# Side-chain changes in a minibinder against SigE

The target was the ECF RNA polymerase sigma factor SigE from Rhodanobacteraceae.

Target sequence: MSATIVLSQDWTQACAHALAHLQEQWAQSQDGPATDASPWSDGECMRRYRQGDAQAFRTLYARYRDKLHRYALRLAGRASEAEEIFQDVWMAVVHGKDRYEPQASFAAWLFGIAHRRAADRWRVLGRHAPDAIDACGDEEVLEQHAASPLHAPDRLLHNDALGHALIEAVQALPLPQREAFLMKAEGELSLEDIATATGTTRETVKSRLRYAQQKLRDALEPWR

Starting binder sequence: MLAFYERELSIAFNALAIQKFLYPGDKAAIARLERIRDRLERAVRREERRERLWRKGIGPKPPA

A model of the two together, with the target as the first chain:
Amino acid sequence: MSATIVLSQDWTQACAHALAHLQEQWAQSQDGPATDASPWSDGECMRRYRQGDAQAFRTLYARYRDKLHRYALRLAGRASEAEEIFQDVWMAVVHGKDRYEPQASFAAWLFGIAHRRAADRWRVLGRHAPDAIDACGDEEVLEQHAASPLHAPDRLLHNDALGHALIEAVQALPLPQREAFLMKAEGELSLEDIATATGTTRETVKSRLRYAQQKLRDALEPWR
Amino acid sequence: MLAFYERELSIAFNALAIQKFLYPGDKAAIARLERIRDRLERAVRREERRERLWRKGIGPKPPA
Repeated sequence: MSATIVLSQDWTQACAHALAHLQEQWAQSQDGPATDASPWSDGECMRRYRQGDAQAFRTLYARYRDKLHRYALRLAGRASEAEEIFQDVWMAVVHGKDRYEPQASFAAWLFGIAHRRAADRWRVLGRHAPDAIDACGDEEVLEQHAASPLHAPDRLLHNDALGHALIEAVQALPLPQREAFLMKAEGELSLEDIATATGTTRETVKSRLRYAQQKLRDALEPWR
Repeated sequence: MLAFYERELSIAFNALAIQKFLYPGDKAAIARLERIRDRLERAVRREERRERLWRKGIGPKPPA
């Protein structure tokens, strides 16, 4: 039985199975994402993963799982779409491990995949779904009672109006500005990495971040 | 419980991200938000572990 035949017909399915197995191994760790103590750079981890080292994948996954998930959630605005982008990105990592070592940082490569997958998904869905629904103001519930900072320990940030205002401020950013902000803030990407991930220039990224800063400051000023 | 803490953690990360982005010089505010975020991360981890163990037939059912 030829391995070539299996790869040509069920390659995507084999990658999905491999990903699910790797994710389950990560989930069974007692300390979860907080136990990433590997001294290896991201590039070294990817190199080792390409050679079959599943622990190297778990290290990369632990480093980026939460950042990527938060990025996808805030970018898409819907949990189901965020989960699909999240899984598509990790599928692309599994699928592409044998193709090429990234010349850009791993973070730029990973978030570049997220950028392209999000664009593709919205292009398809845009023909069938109203994309503006998540931008509606129905989550902005408080206008006049600006809340002071957090109080109760078991309900930290438990001002529903403030929490909604924070989410809405990010969701109100135009998509290029929202991506740049989230890659910087959640992904911790450099300006150069953001430019690479989004296929633009460092100067365009700086401009997007400047506009995002102004809009976020303006939207949240009543809450100061 | 897990869904509640995940929502609160998402808000804490968003607040911290916005604080660092807009007002990086306010180290006291950043530190306070980091403490809140860290507490919520621990809560989420505890609830995730509890749910995994329950699905394996170990330990009590997690609270809703």

All structures and binding outcomes here were predicted by computation, and none was measured in an experiment.

## Round 1: Ala17 to Tyr, Leu40 to Lys, Arg52 to Lys

Together, these binder changes seemed to hurt predicted binding, and the starting design remained the current lead. Tyr17 gained a hydrogen bond to target Glu186, but position 40 lost target Leu156, position 52 lost target Ala27, and the binder shifted. No single change could be blamed.

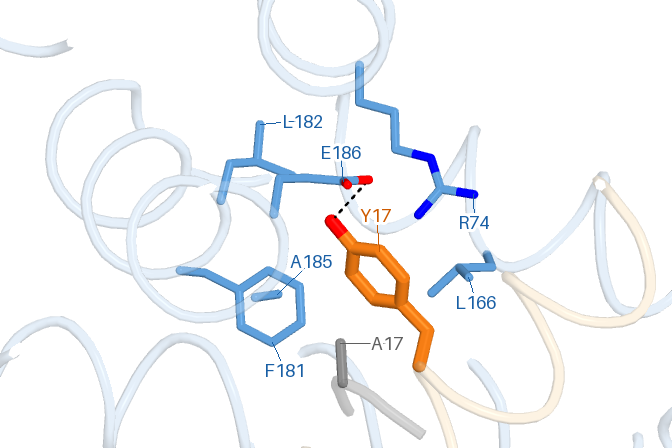
Ala17 to Tyr, old side chain gray and new orange, with target Arg74, Leu166, Ala185 and Glu186 in blue. Each close-up shows one of several predicted models, with close polar atoms joined by dashes; some don't hold up in repeat predictions, and the text doesn't count them.

## Round 2: Ala12 to Val, Phe13 to Gln, Arg39 to Ile

The predicted result was a gain over the current lead, and all three changes were kept. Val12 picked up nonpolar contact with target Leu157. Where Phe13 had rested against target Arg70, Gln13 hydrogen-bonded to target Arg74. Either might have helped, while position 39 stayed outside the interface.

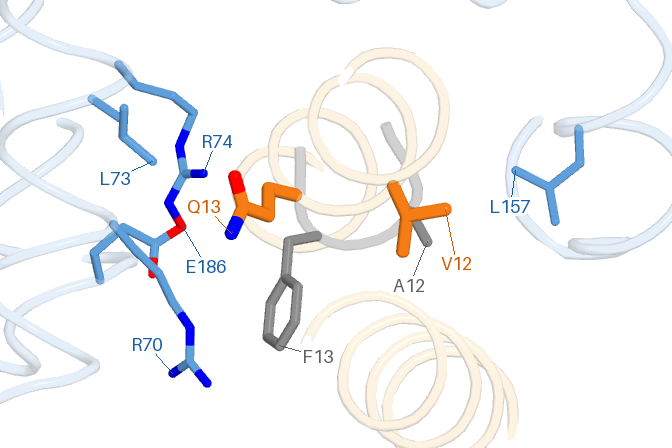
Phe13 to Gln and Ala12 to Val, with target Arg70, Arg74 and Leu157.

## Round 3: Asn14 to Leu

Modelled binding after this change was better than that of the current lead, so Leu14 was carried forward. Like asparagine, it lay against target Arg74, Leu166 and Ile167. This largely hydrophobic patch probably suited leucine better than a similarly sized amide, which is costly to withdraw from water. Binder Ser10 also recovered a hydrogen bond to target Arg74.

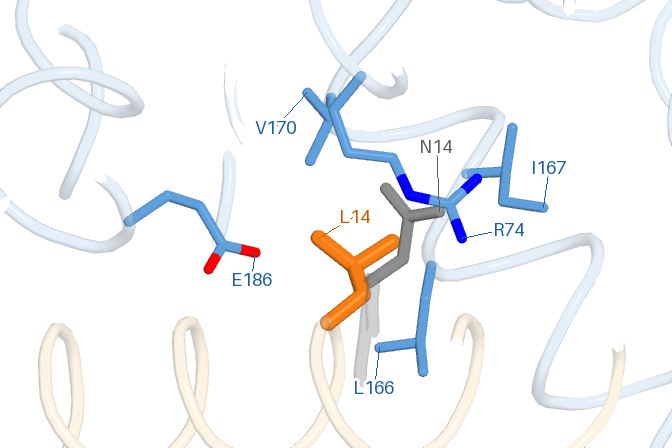
Asn14 to Leu, with target Arg74, Leu166, Ile167 and Val170.

## Round 4: Ala15 to Arg

Arginine appeared detrimental to predicted binding and was dropped. Alanine in the binder's first helix had only grazed target Leu166, whereas arginine lay against both that residue and target Leu162. Placing a charge beside leucines may have cost more than the added contact returned.

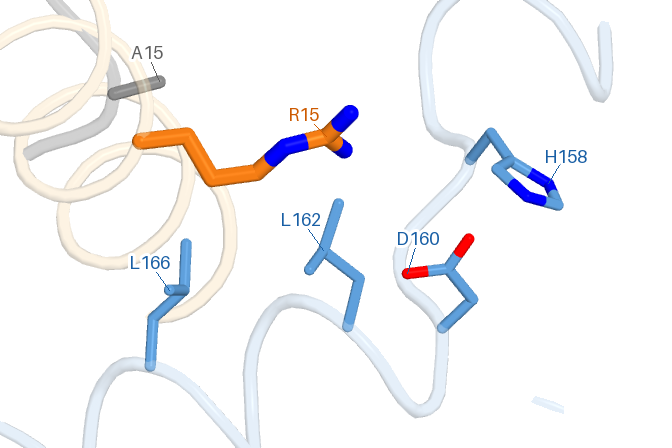
Ala15 to Arg, with target Leu162 and Leu166.

## Round 5: Phe4 to Arg, Arg7 to Ala, Tyr23 to Phe

Carrying these changes, the binder was essentially unchanged in computed binding, and the current lead stood. Positions 4 and 7 let go of target Leu156 and His145, respectively, suggesting that those contacts mattered little. In the binder's loop, Phe23 met target Arg224 as tyrosine had.

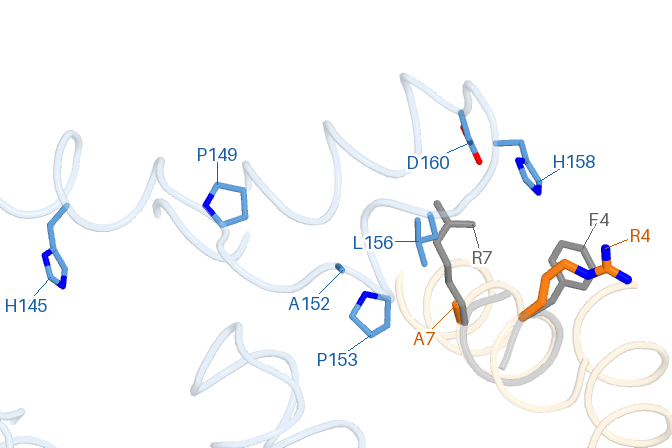
Phe4 to Arg and Arg7 to Ala, with target His145 and Leu156.

## Round 6: Phe4 to Leu, Ser10 to Trp

This pair seemed to weaken predicted binding and was set aside. Trp10 spread across target Leu73, Arg74 and Ile167, keeping a backbone hydrogen bond to the arginine but losing the one from serine's hydroxyl. Position 4 moved from target Leu156 to His145. The lost bond or the added bulk might explain the decline, though neither was isolated.

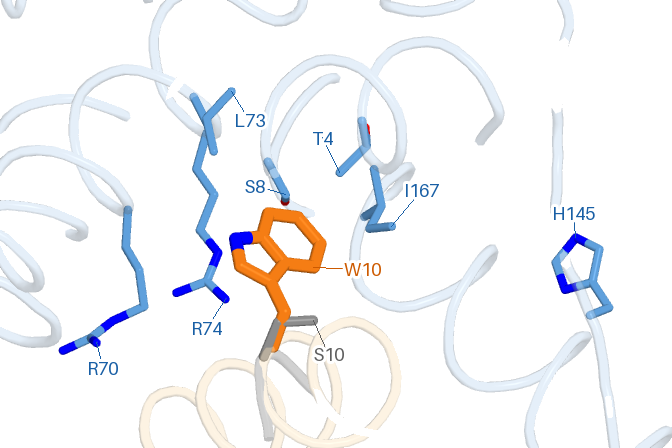
Ser10 to Trp, with target Leu73, Arg74 and Ile167.

## Round 7: Glu8 to Asn, Arg45 to Thr, Ala64 to Ser

The computed result was parity with the current lead, which was retained. Asn8 removed a negative charge near target Asp160, but relieving that possible repulsion brought no evident benefit. Positions 45 and 64 had no lasting target contact before or after.

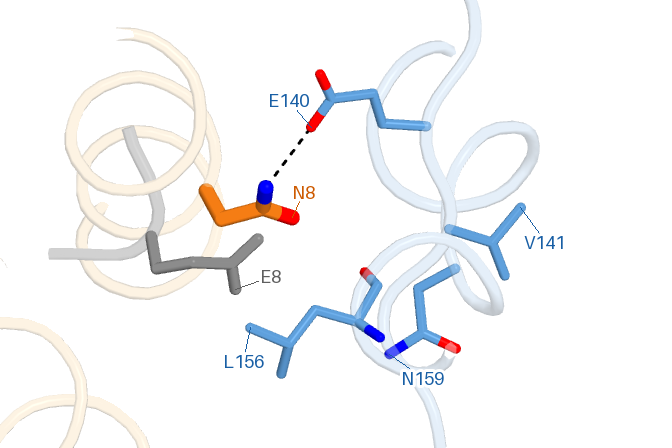
Glu8 to Asn, with target Glu140 and Val141.

## Round 8: Gln13 to His, Ala17 to Gly

Predicted binding after these changes surpassed that of the current lead, and both were adopted. His13 kept glutamine's contact with target Arg70 and added a hydrogen bond to it. Gly17 only brushed target Ala185, where alanine had packed, while binder Phe21 gained contact with target Lys184. The new bond, extra room for the helix to settle, or both could have contributed.

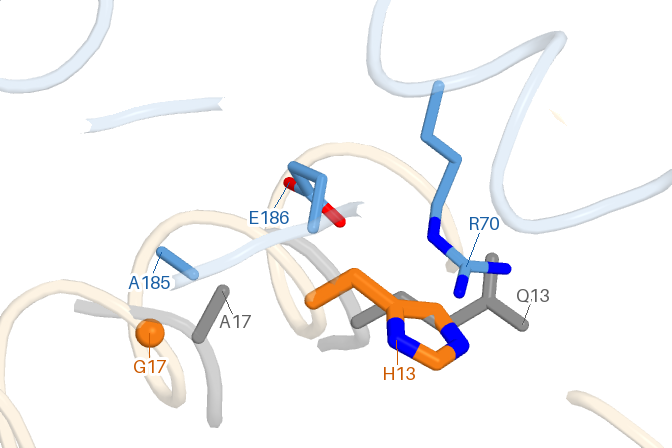
Gln13 to His and Ala17 to Gly, with target Arg70, Ala185 and Glu186.

## Round 9: Glu48 to Arg

This charge reversal appeared inconsequential for modelled binding and was not kept. Glutamate had skimmed target Arg65, and arginine skimmed target Trp26 instead. This second-helix position was probably too peripheral for its charge to matter.

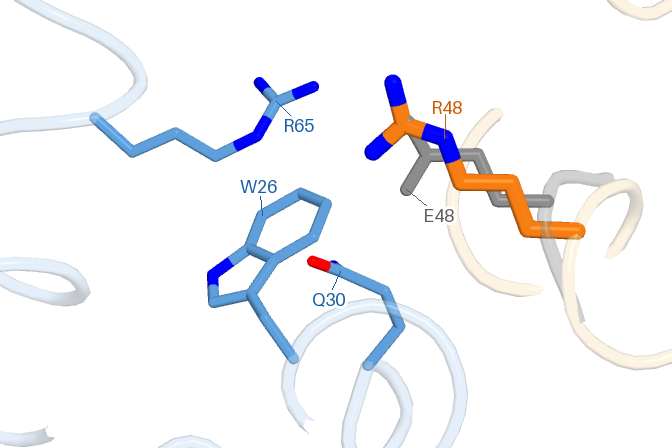
Glu48 to Arg, with target Trp26 and Arg65.

## Round 10: Phe4 to Tyr, Arg52 to Lys

With this pair, the binder was predicted to bind about as well as the current lead, which stayed. Lys52 preserved arginine's hydrogen bond to the backbone of target Ala27 and its salt bridge with target Asp31, so either cation apparently served. Position 4 lost only a glancing contact with target Leu142.

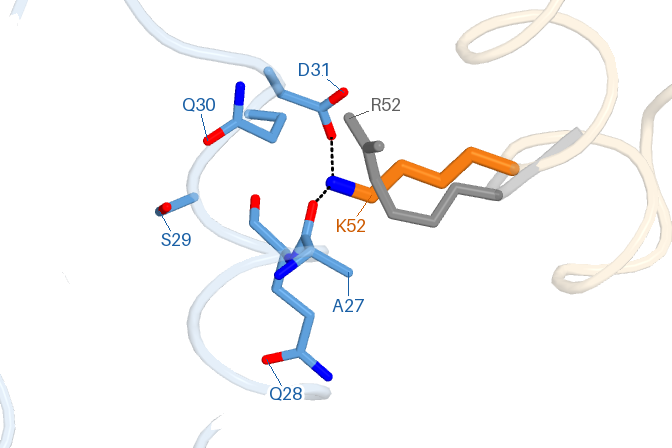
Arg52 to Lys, with target Ala27 and Asp31.

## Round 11: Ile36 to Val, Ile39 to Leu, Glu48 to Lys

These second-helix changes seemed neutral for predicted binding and were left behind. The shorter Val36 no longer reached target Leu157, Leu39 stayed clear of the target, and Lys48 put a positive charge near target Arg65. Neither the lost packing nor the like charges produced a clear net penalty.

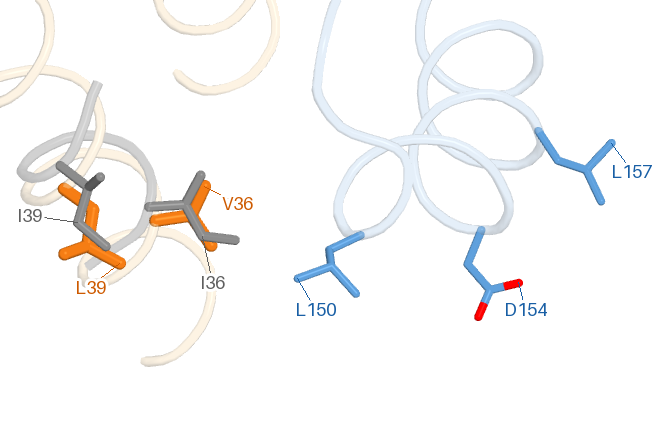
Ile36 to Val and Ile39 to Leu, with target Leu150, Asp154 and Leu157.

## Round 12: Ala3 to Asn, Arg7 to Asn, Leu22 to Trp

The predicted result was a large loss relative to the current lead, and the variant was discarded. Leu22 had nestled against target Gln213, Leu216 and Arg217, with its backbone hydrogen-bonded to the arginine. Trp22 lost that arginine altogether, and binder Ile18 and Phe21 lost target Leu220 and Ala212, respectively. Asn7 gained a hydrogen bond to target Arg74, while Asn3 made no lasting contact. The bulky indole plausibly unseated the end of the first helix, although it was not tested alone.

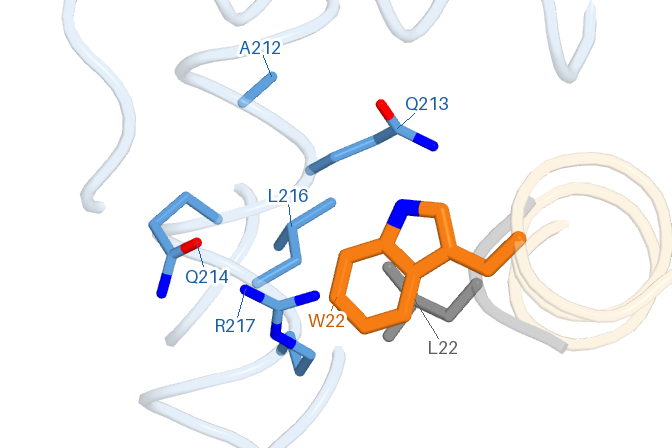
Leu22 to Trp, with target Gln213, Leu216 and Arg217.

## Round 13: Leu14 to Val, Arg52 to Met

Computed binding after these changes was worse than that of the current lead, so neither was kept. Val14 still touched target Arg74 and Leu166 but fell short of Ile167 and Val170. Uncharged Met52 gave up the salt bridge with target Asp31 and the hydrogen bond to target Ala27. Lost packing and lost polar contacts were both plausible causes.

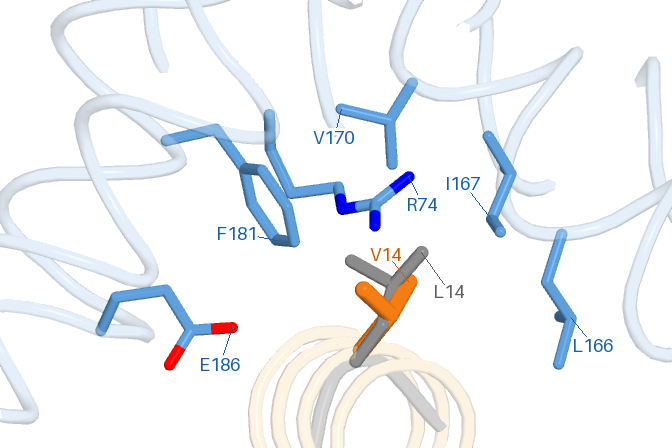
Leu14 to Val, with target Arg74, Leu166, Ile167 and Val170.

## Round 14: Ala3 to Tyr, Arg49 to His

The pair appeared to make little difference to predicted binding, leaving the current lead in place. Tyr3 stayed off the target. His49 lost arginine's salt bridge with target Asp31, and binder Arg52 released target Ala27. Binder Lys56, however, formed its own bridge to the aspartate, perhaps compensating.

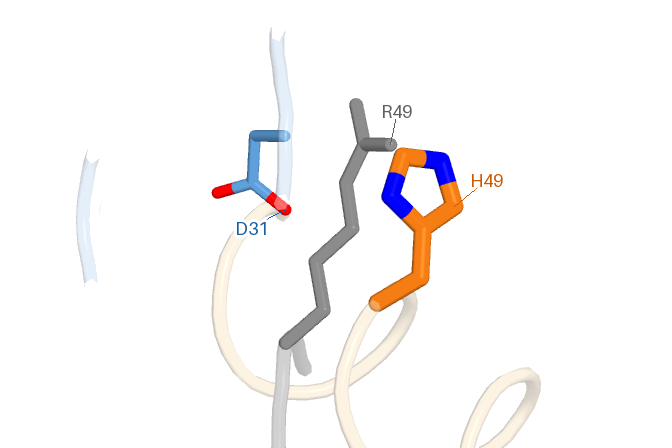
Arg49 to His, with target Asp31.

## Round 15: Ile36 to Val

Carrying Val36 alone, the binder matched the current lead in modelled binding, and isoleucine was retained. Contact with target Leu157 vanished as in round 11, supporting the inference that this packing was dispensable.

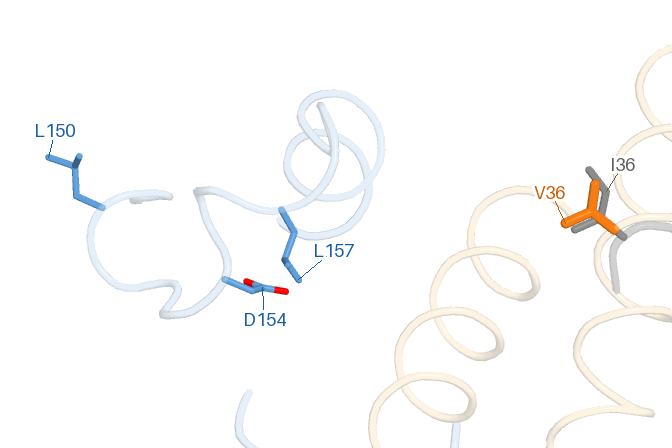
Ile36 to Val, with target Leu157.

## Round 16: Val12 to Tyr, Arg49 to Lys

These changes seemed neither to help nor to hurt predicted binding and were not adopted. Tyr12 leaned on target Leu157, which valine by then only grazed. Lys49 lost hold of target Asp31, and binder Lys56 again paired with that residue instead.

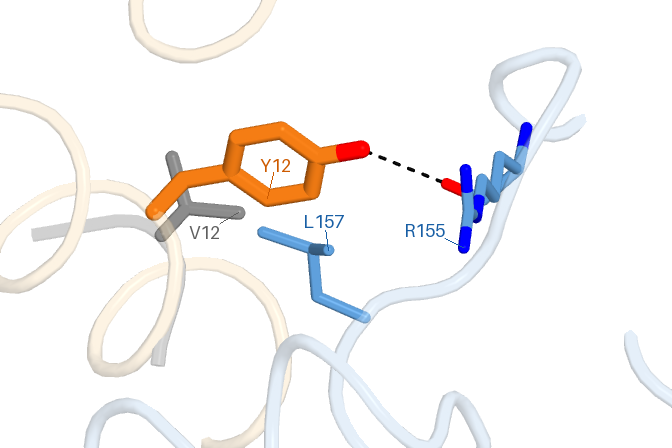
Val12 to Tyr, with target Arg155 and Leu157.

## Round 17: Ile18 to Trp

The computed result was a steep loss against the current lead, and the change was rejected. Ile18 had sat among target Leu166, Phe181 and Leu220. Tryptophan kept those neighbors and also reached target Ala169, Val170 and Leu216, while the binder shifted. The broader contact did not itself explain the loss; the ring may have been too large to let the helix seat well.

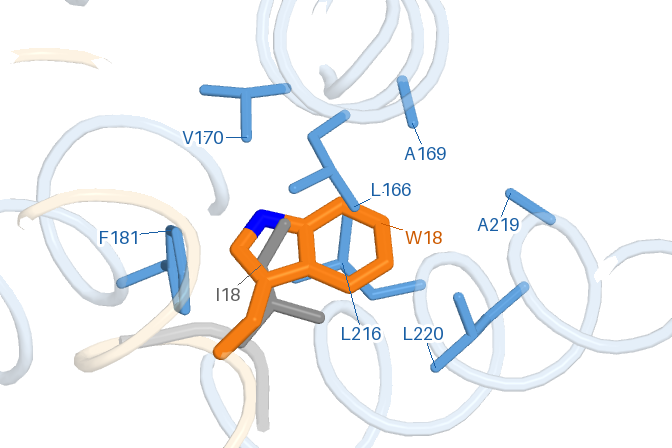
Ile18 to Trp, with target Leu166, Val170, Phe181, Leu216 and Leu220.

## The resulting design

The best design was the lead from round 8, predicted to bind far better than the start, with a confidently modelled interface. It carried Ala12 to Val, Phe13 to His (by way of Gln), Asn14 to Leu, Ala17 to Gly and Arg39 to Ile.

Final binder sequence: MLAFYERELSIVHLALGIQKFLYPGDKAAIARLERIRDILERAVRREERRERLWRKGIGPKPPA

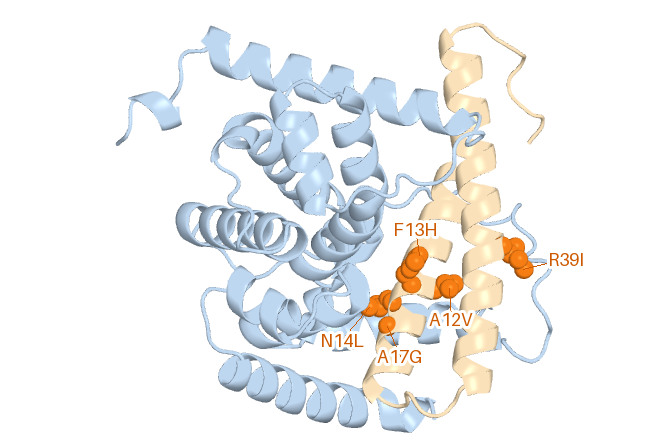
The final complex, with the target pale blue, the binder pale orange and side chains differing from the start as orange spheres.

## What the predictions favored

The predictions favored a hydrophobic face of well-matched size on the binder's first helix. Leu14 met target Leu166, Ile167 and Val170, and Ile18 met target Leu166, Phe181 and Leu220. Phe21, never varied, lay among target Phe181, Leu209 and Leu216, while Leu22 rested on target Leu216 and Arg217. Leucine in place of asparagine at position 14 was the only gain traced to a single change.

Alongside that face, the favored design offered hydrogen-bonding side chains to the target's arginines, Ser10 to Arg74 and His13 to Arg70, and kept position 17 small. On the second helix, positive residues paired with target Asp31, with apparent latitude over which ones did so.

The clearest things to avoid were tryptophan at binder position 18 and arginine at 15. Tryptophan at 10 or 22, tyrosine at 17, valine at 14 and methionine at 52 were also suspect, though each was tried only alongside other changes. Covering more of the target was no guarantee of better predicted binding.